# Editing a nanobody against an anti-sigma factor antagonist

The target, an anti-sigma factor antagonist from Planctomycetota: MGSLTLTTRTEGNAVILTASGDVDLSGSPLLRQELKKHAGKKIVVDLSAVPYMDSSGLATLVEAMQTSRKGGGQLFLCALGDRVRSIFSIAKLESVFKIVPSVEAALAG

The starting nanobody: QVQLVESGGGSVQAGGSLRLSCAASGSTSSLFNMGWYRQAPGKQRELVAAIYSDGNTNYADFVKGRFTISRDNAKNTVYLQMNSLKPEDTAVYYCKASAIRRGPEIVLYSYWGQGTQVTVSS

Here is the predicted structure of the unmutated complex.
């Protein structure tokens, strides 16, 4: 398991948040903090380097999605690995999020 | 509201086994997972194992096949069988359950037990 690191960049009107490592109980506060900074904007969370997510991570993303909508923003999730996508499917939250295959697809939306 | 009660902790020598139990009561129909976390002194609380409503399981890498999580759905109880225990497994073990409520907003809830001490001496 790896500690979560986040990098942020801007492309046009979108903020791209790239996560690397596990989005779990210890990493979720960092992710929550970064997502809150950009509420109201178009946020793209790149999960390509996230091998594992637990329910704490899932809760963080649900909170961010709803906060984004209240602020007039959008939240896209992209490049989910099979293990991470499985958590969304079990929780029946796959259709609740804008899940796309890549950052490029999120930017086009 | 969900209440979680852990049992089965205690002291063992290295190489020994313990079985933890966590019984859930209350509004349990909305639970989508249950599992075990642990916290050693001075460390962050970390996942040990989780079991989901579809029966899938997830284990932390440090478990390395030594622990098995299982569930008795009729009793809303999860178990953690811990074999080949090592001194570094010494920690307070917490049961966690997660629920989802769907309404105008989606809310995820986490419920925690009070914890049970596991001590492994060399």
């Amino acid at each position: 398991m790896g500690s979560l690191t986040l990098t942020t960049r801007t492309e046009g009107n979108a903020v791209i948040l790239t996560a690397s490592g596990d989005v779990d109980l210890s990493g979720s506060p960092l992710l929550r903090q970064e997502l809150k900074k950009h509420a109201g904007k178009k946020i793209v969370v790149d999960l390509s380097a996230v091998p594992y997510m637990d329910s704490s991570g899932l809760a963080t993303l649900v909170e961010a999605m709803q906060t984004s909508r209240k602020g007039g923003g959008q939240l896209f999730l992209c490049a989910l690995g099979d293990r991470v996508r499985s958590i969304f499917s079990i929780a029946k939250l796959e259709s609740v999020f804008k899940i796309v295959p890549s950052v490029e697809a999120a930017l086009a939306g | 509201q969900v209440q979680l009660v852990e049992s089965g902790g205690g002291s063992v020598q290295a190489g020994g086994s313990l079985r933890l139990s966590c019984a859930a009561s209350g509004s349990t129909s909305s639970l989508f997972n249950m599992g075990w976390y642990r916290q050693a002194p001075g460390k962050q609380r970390e996942l040990v194992a989780a079991i989901y409503s579809d029966g899938n399981t997830n284990y932390a890498d440090f478990v390395k096949g030594r622990f098995t999580i299982s569930r008795d759905n009729a009793k809303n109880t999860v178990y953690l069988q811990m074999n080949s225990l090592k001194p570094e497994d010494t920690a307070v073990y917490y049961c966690k359950a997660s629920a989802i409520r769907r309404g105008p907003e989606i809310v995820l809830y986490s419920y925690w037990g009070q914890g049970t001490q596991v001590t492994v001496s060399s």

The site combined the target's hydrophobic helical residues, including L58, A59, V62, I87, I90, A91 and L93, with a more polar area around its Y52, D54, S55 and R83. All structures and binding effects here were computed, not measured.

Each candidate was made from the baseline, the best design so far. Numbering is sequential along each chain, and residues belong to the binder unless marked as the target's.

## F32A, Y59F and I106V

F32 in CDR1 rested against target L58 and A91, Y59 in CDR2 grazed target R83, and I106 in CDR3 met target V62, Q66, L93 and V96. The candidate was predicted to perform far worse than the baseline. It could not be placed reliably, perhaps because alanine left a hole where the F32 ring had been.

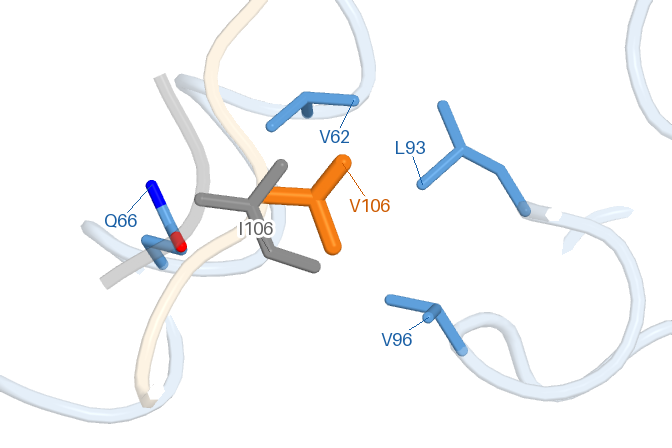
I106V laid onto the earlier pose, with the old side chain gray, the new one orange, and target V62, Q66, L93 and V96 blue. These views use one predicted model apiece and draw its polar contacts as dashes; the text follows the consensus of the predictions, so the two can differ.

## D54N and L108N

D54 in CDR2 touched target I90, while L108 in CDR3 covered target L58, A59 and V62. Our model estimated that these edits greatly diminished binding. No trustworthy pose emerged, though polar asparagine plausibly suited the leucine's greasy patch poorly.

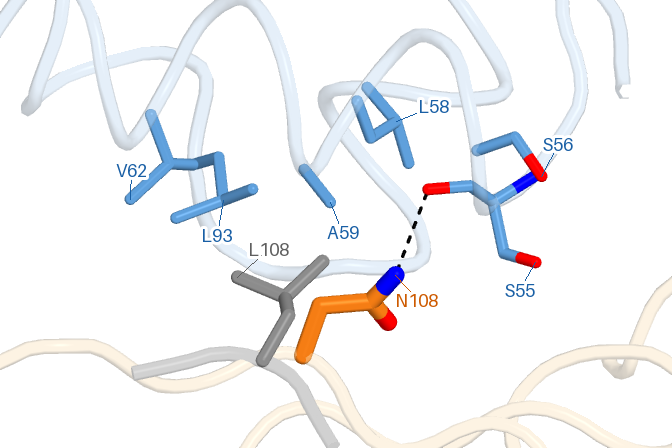
L108N beside target L58, A59 and V62.

## K96S and I106V

K96 in CDR3 hydrogen-bonded to target S55 and S56, and I106 lay against target V62, L93 and V96. The modelled complex seemed about as tightly bound, and the baseline stayed. S96 made no lasting contact, while V106 retained target V62 and a backbone bond to target Q66. The lost contacts may have been dispensable, or offset by a new hydrogen bond between binder Y52 and target Y52.

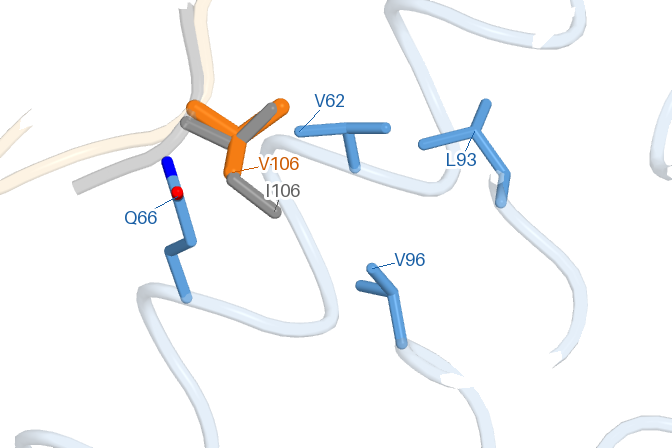
I106V with target V62, Q66, L93 and V96.

## N33I, N58Y and S110L

N33 in CDR1 brushed target S55, N58 in CDR2 touched target Y52 and hydrogen-bonded to target R83, and S110 in CDR3 had no consistent partner. The model expected binding to rise, and all three edits were carried forward.

Y58 lay against target Y52 and R83, L110 reached target S55 and S56, and I33 skimmed target S55 and I87. Larger side chains probably buried more surface, though no edit could take sole credit.

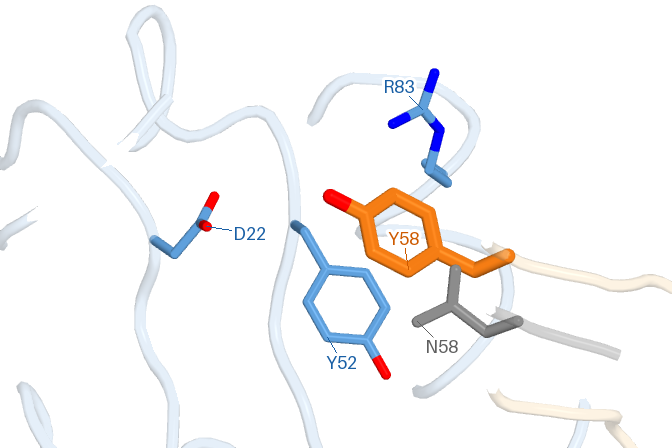
N58Y near target D22, Y52 and R83.

## I33N and Y52F

I33 lightly touched target S55 and I87, while Y52 in CDR2 leaned on target S86 and I90. The pair was expected to weaken binding. N33 no longer reached target I87, and F52 sat against target Y52, I87 and I90. Either the lost hydrophobic bulk or the missing hydroxyl could have been responsible.

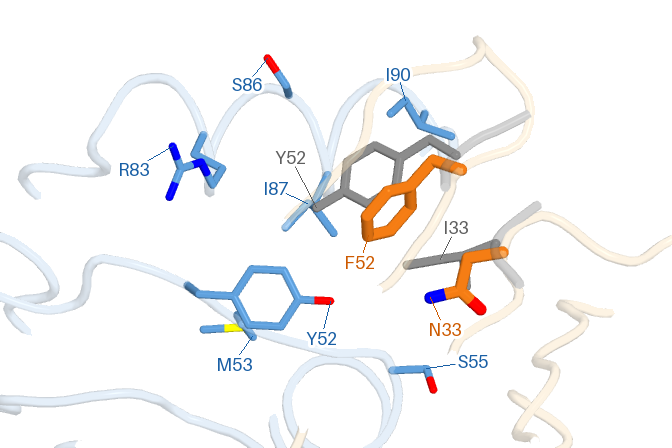
Y52F and I33N with target Y52, S55, S86, I87 and I90.

## F32N and Y52M

F32 nestled among target L58, I87, I90 and A91, and Y52 met target S86 and I90. This binder was predicted to bind far less avidly than the baseline. Its position was uncertain, but removing both rings likely cost hydrophobic cover around target I90.

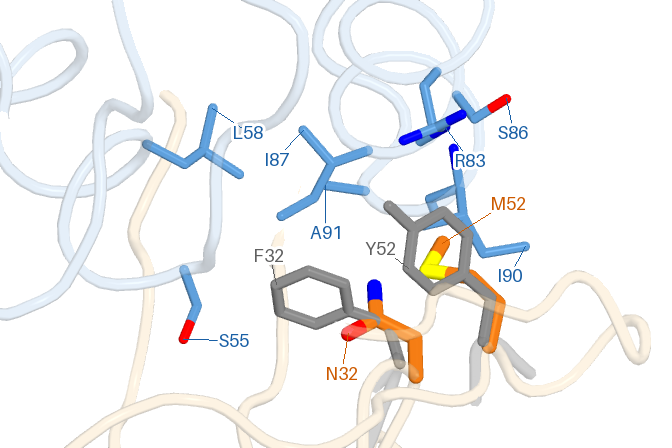
Y52M and F32N laid onto the earlier pose, near target L58, S86, I87, I90 and A91.

## I100V and L108F

In CDR3, I100 touched target L93, and L108 covered target L58, A59 and V62. In the prediction, this candidate performed better than the baseline and replaced it.

F108 kept the leucine's partners and added target S55 and L93, while V100 shifted to target A91. I33 settled against target D54 and I87, although K96 lost its hydrogen bonds. A larger ring beside a smaller neighbor may have fitted the patch more closely.

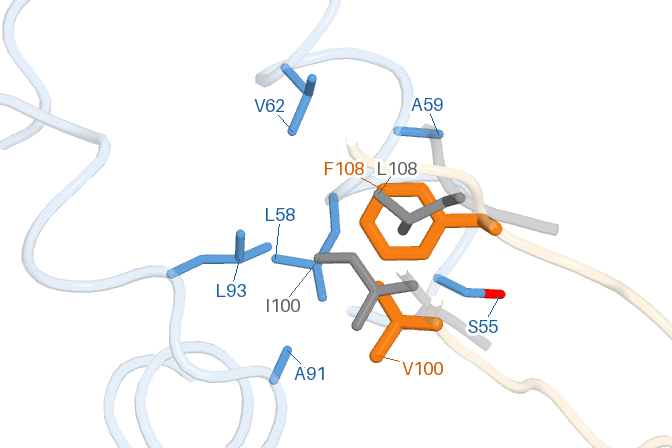
L108F and I100V against target S55, L58, A59, V62, A91 and L93.

## T57V, R102I and F108Y

The backbone of T57 in CDR2 bonded to target R83, R102 in CDR3 held target A91 and K92, and F108 filled the patch around target L58. Our model estimated that binding dropped sharply.

V57 kept its bond, but Y108 moved to target L25, S55 and S56, while I102 took over target V62 and L93. CDR3 apparently rearranged, possibly to avoid burying the new hydroxyl or because the arginine's anchor was gone.

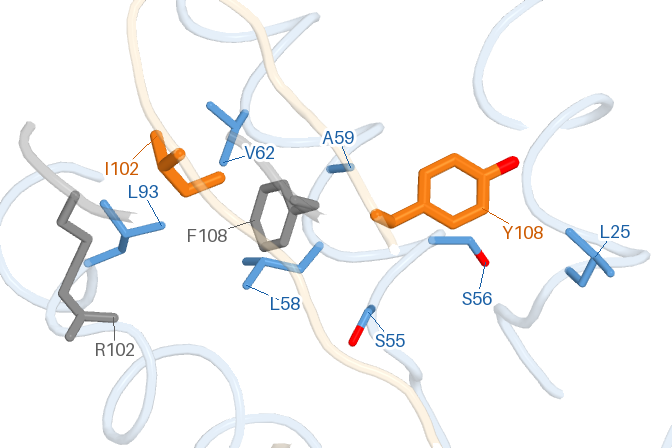
F108Y and R102I with target L25, S55, S56, V62 and L93.

## Y52F and Y58H

By now Y52 hydrogen-bonded to the backbone of target M53, and Y58 bonded to target D22 while covering target P51, Y52 and R83. The computed complex seemed much more loosely bound. Both bonds vanished, and a new one from H58 to target R83 apparently did not compensate.

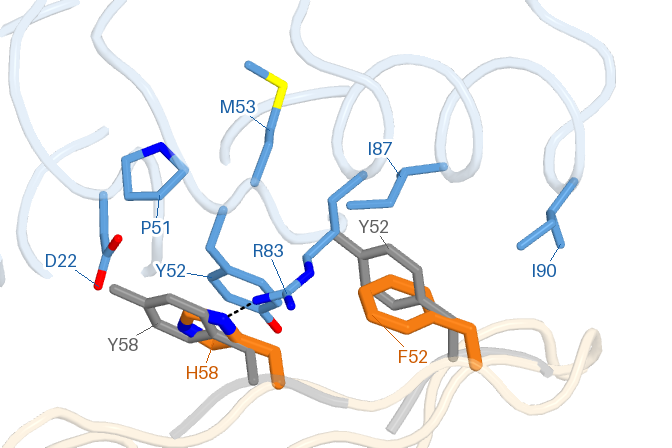
Y52F and Y58H near target D22, Y52, M53 and R83.

## I33P, R102K and I106W

I33 touched target D54 and I87, R102 bonded to the backbone of target A91, and I106 met target V62, L93 and V96. The model expected binding to fall steeply. With no dependable pose, backbone strain from proline and crowding by tryptophan remained guesses.

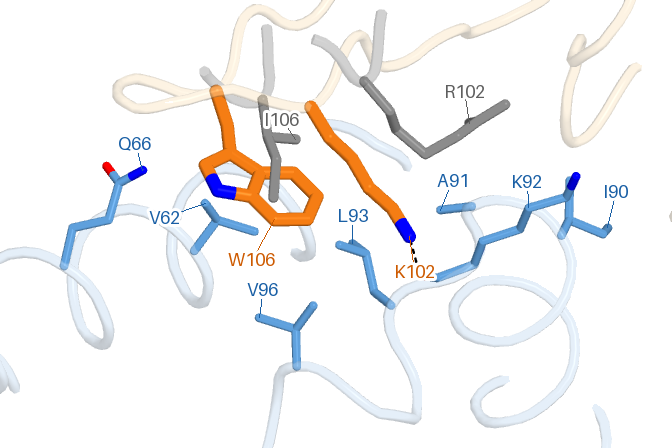
I106W and R102K beside target V62, A91, K92, L93 and V96.

## T57L and F108Y

T57 reached target R83 through its backbone, and F108 spanned target S55, L58, A59, V62 and L93. These edits were expected to weaken binding severely. The model found no convincing placement. Both candidates carrying Y108 had fared badly, suggesting an unwelcome hydroxyl, though both also changed T57.

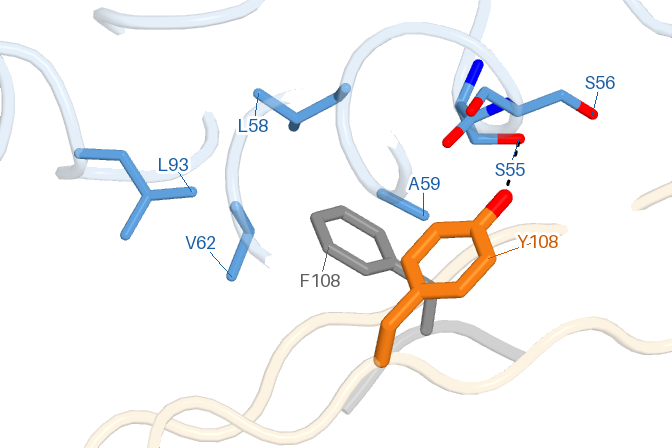
F108Y with target S55, L58, A59, V62 and L93.

## I33N and Y52F on a later baseline

This time I33 rested on target D54 and I87, and Y52 had its bond to target M53. The candidate was predicted to bind much less avidly than the baseline. N33 only brushed target Y52, and F52 could not make the bond. The penalty probably grew because both positions now had more to lose.

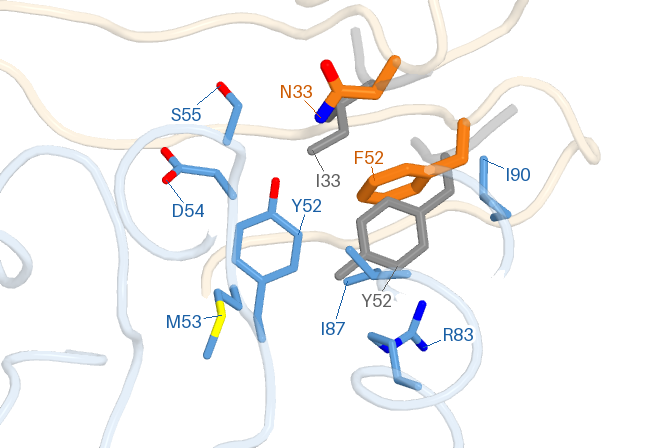
Y52F and I33N near target Y52, M53, D54 and I87.

## S53N and V100I

S53 in CDR2 grazed target I90, and V100 touched target A91. The candidate performed far worse than the baseline in the prediction. N53 still only grazed its partner, while I100 returned to target L93. Isoleucine may have competed with F108 for space, but the mixed gains and losses elsewhere did not explain so large a drop.

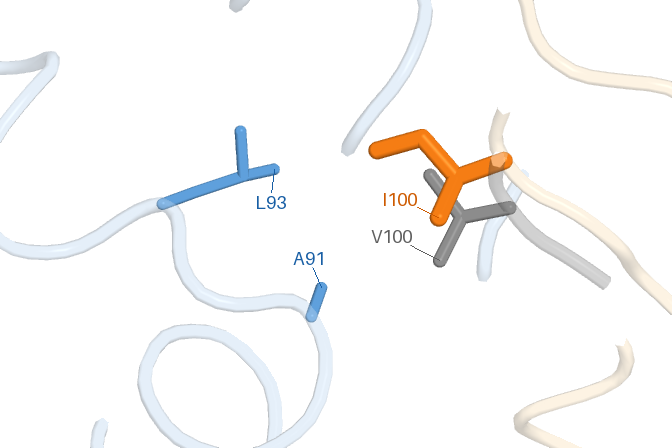
V100I beside target A91 and L93.

## Y52S, D54Y and R102W

Binder Y52, D54 and R102 hydrogen-bonded to target M53, S86 and A91, respectively. Our model estimated that the edits cut binding drastically. No reliable arrangement was found, and such large size changes could each have disturbed the fit.

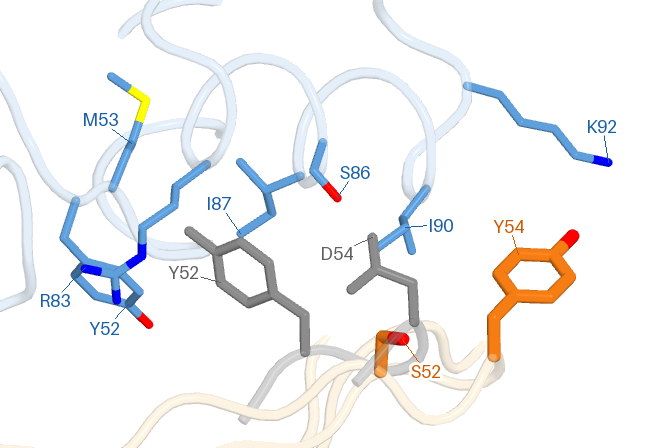
Y52S and D54Y with target M53, R83, S86 and I90.

## F32I and F108V

Both rings touched target S55 and L58, with F32 also reaching target I87, I90 and A91. The modelled complex seemed more loosely bound. I32 retained only target I90 and A91, and V108 only target A59 and V62, suggesting that reach mattered as well as hydrophobicity.

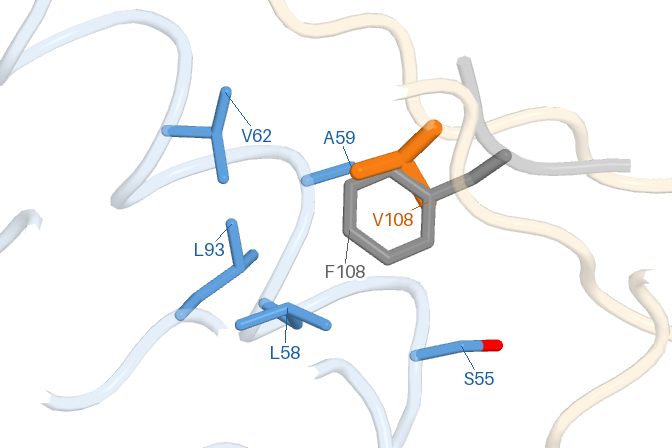
F108V against target S55, L58, A59, V62 and L93.

## S98D and E105V

In CDR3, S98 hydrogen-bonded to target S55, while E105 had no stable partner. The model expected binding to rise, and this candidate became the baseline.

D98 bonded to both the side chain and backbone of target S55, perhaps outweighing repulsion from nearby target D54. V105 made no lasting contact, but an indirect contribution could not be excluded.

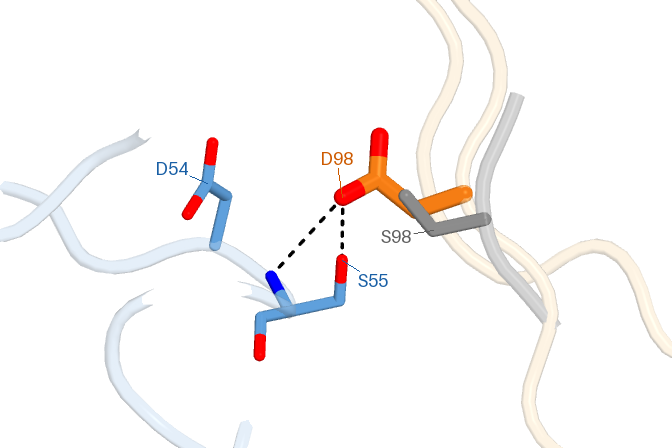
S98D near target D54 and S55.

## Y52E and F108V

Y52 lay among target Y52, R83, I87 and I90 and bonded to target M53, while F108 covered target S55, L58 and A59. The edits were expected to weaken binding greatly. E52 kept only target I90, and V108 touched target A59 and V62. A charged chain and a short one likely could not replace the rings' broad surfaces.

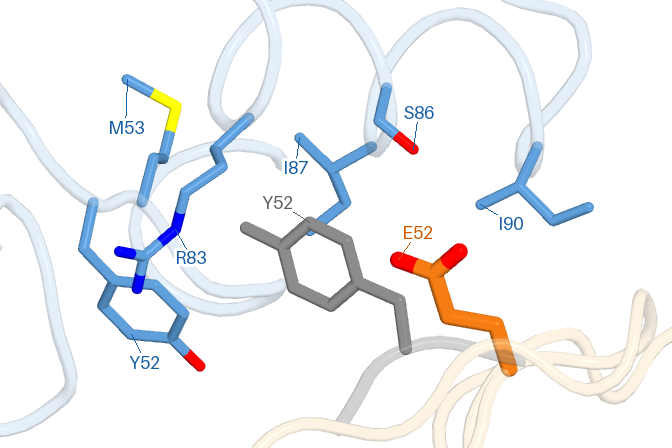
Y52E with target Y52, M53, R83, I87 and I90.

## The final design

The best design carried N33I, N58Y, S98D, I100V, E105V, L108F and S110L. It was predicted to bind far better than the start, with a confidently modelled interface.

Its sequence: QVQLVESGGGSVQAGGSLRLSCAASGSTSSLFIMGWYRQAPGKQRELVAAIYSDGNTYYADFVKGRFTISRDNAKNTVYLQMNSLKPEDTAVYYCKADAVRRGPVIVFYLYWGQGTQVTVSS

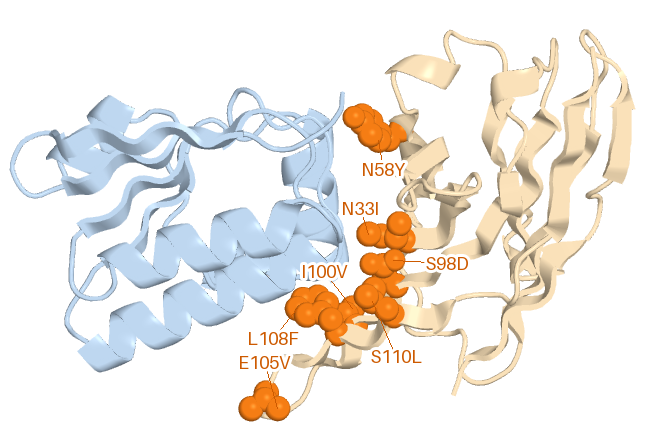
The whole final complex, with the target pale blue, the binder pale orange, and side chains that differ from the start as orange spheres.

## What this target wants

The predictions favored an aromatic core: phenylalanines at binder positions 32 and 108 over the helical surface around target L58, and tyrosines at 52 and 58, which combined packing with hydrogen bonds to target M53 and D22. Around it, they favored hydrophobic I33 beside target I87, a compact V100, and a hydrogen-bond acceptor such as D98 facing target S55. Binder D54 and R102 supplied polar links to target S86 and A91.

Designs were predicted to suffer when they shrank the core rings, put polar groups at 32 or 108, or removed the hydroxyl of binder Y52. Because edits always came in groups, these preferences remained inferences, best supported where a position was changed repeatedly.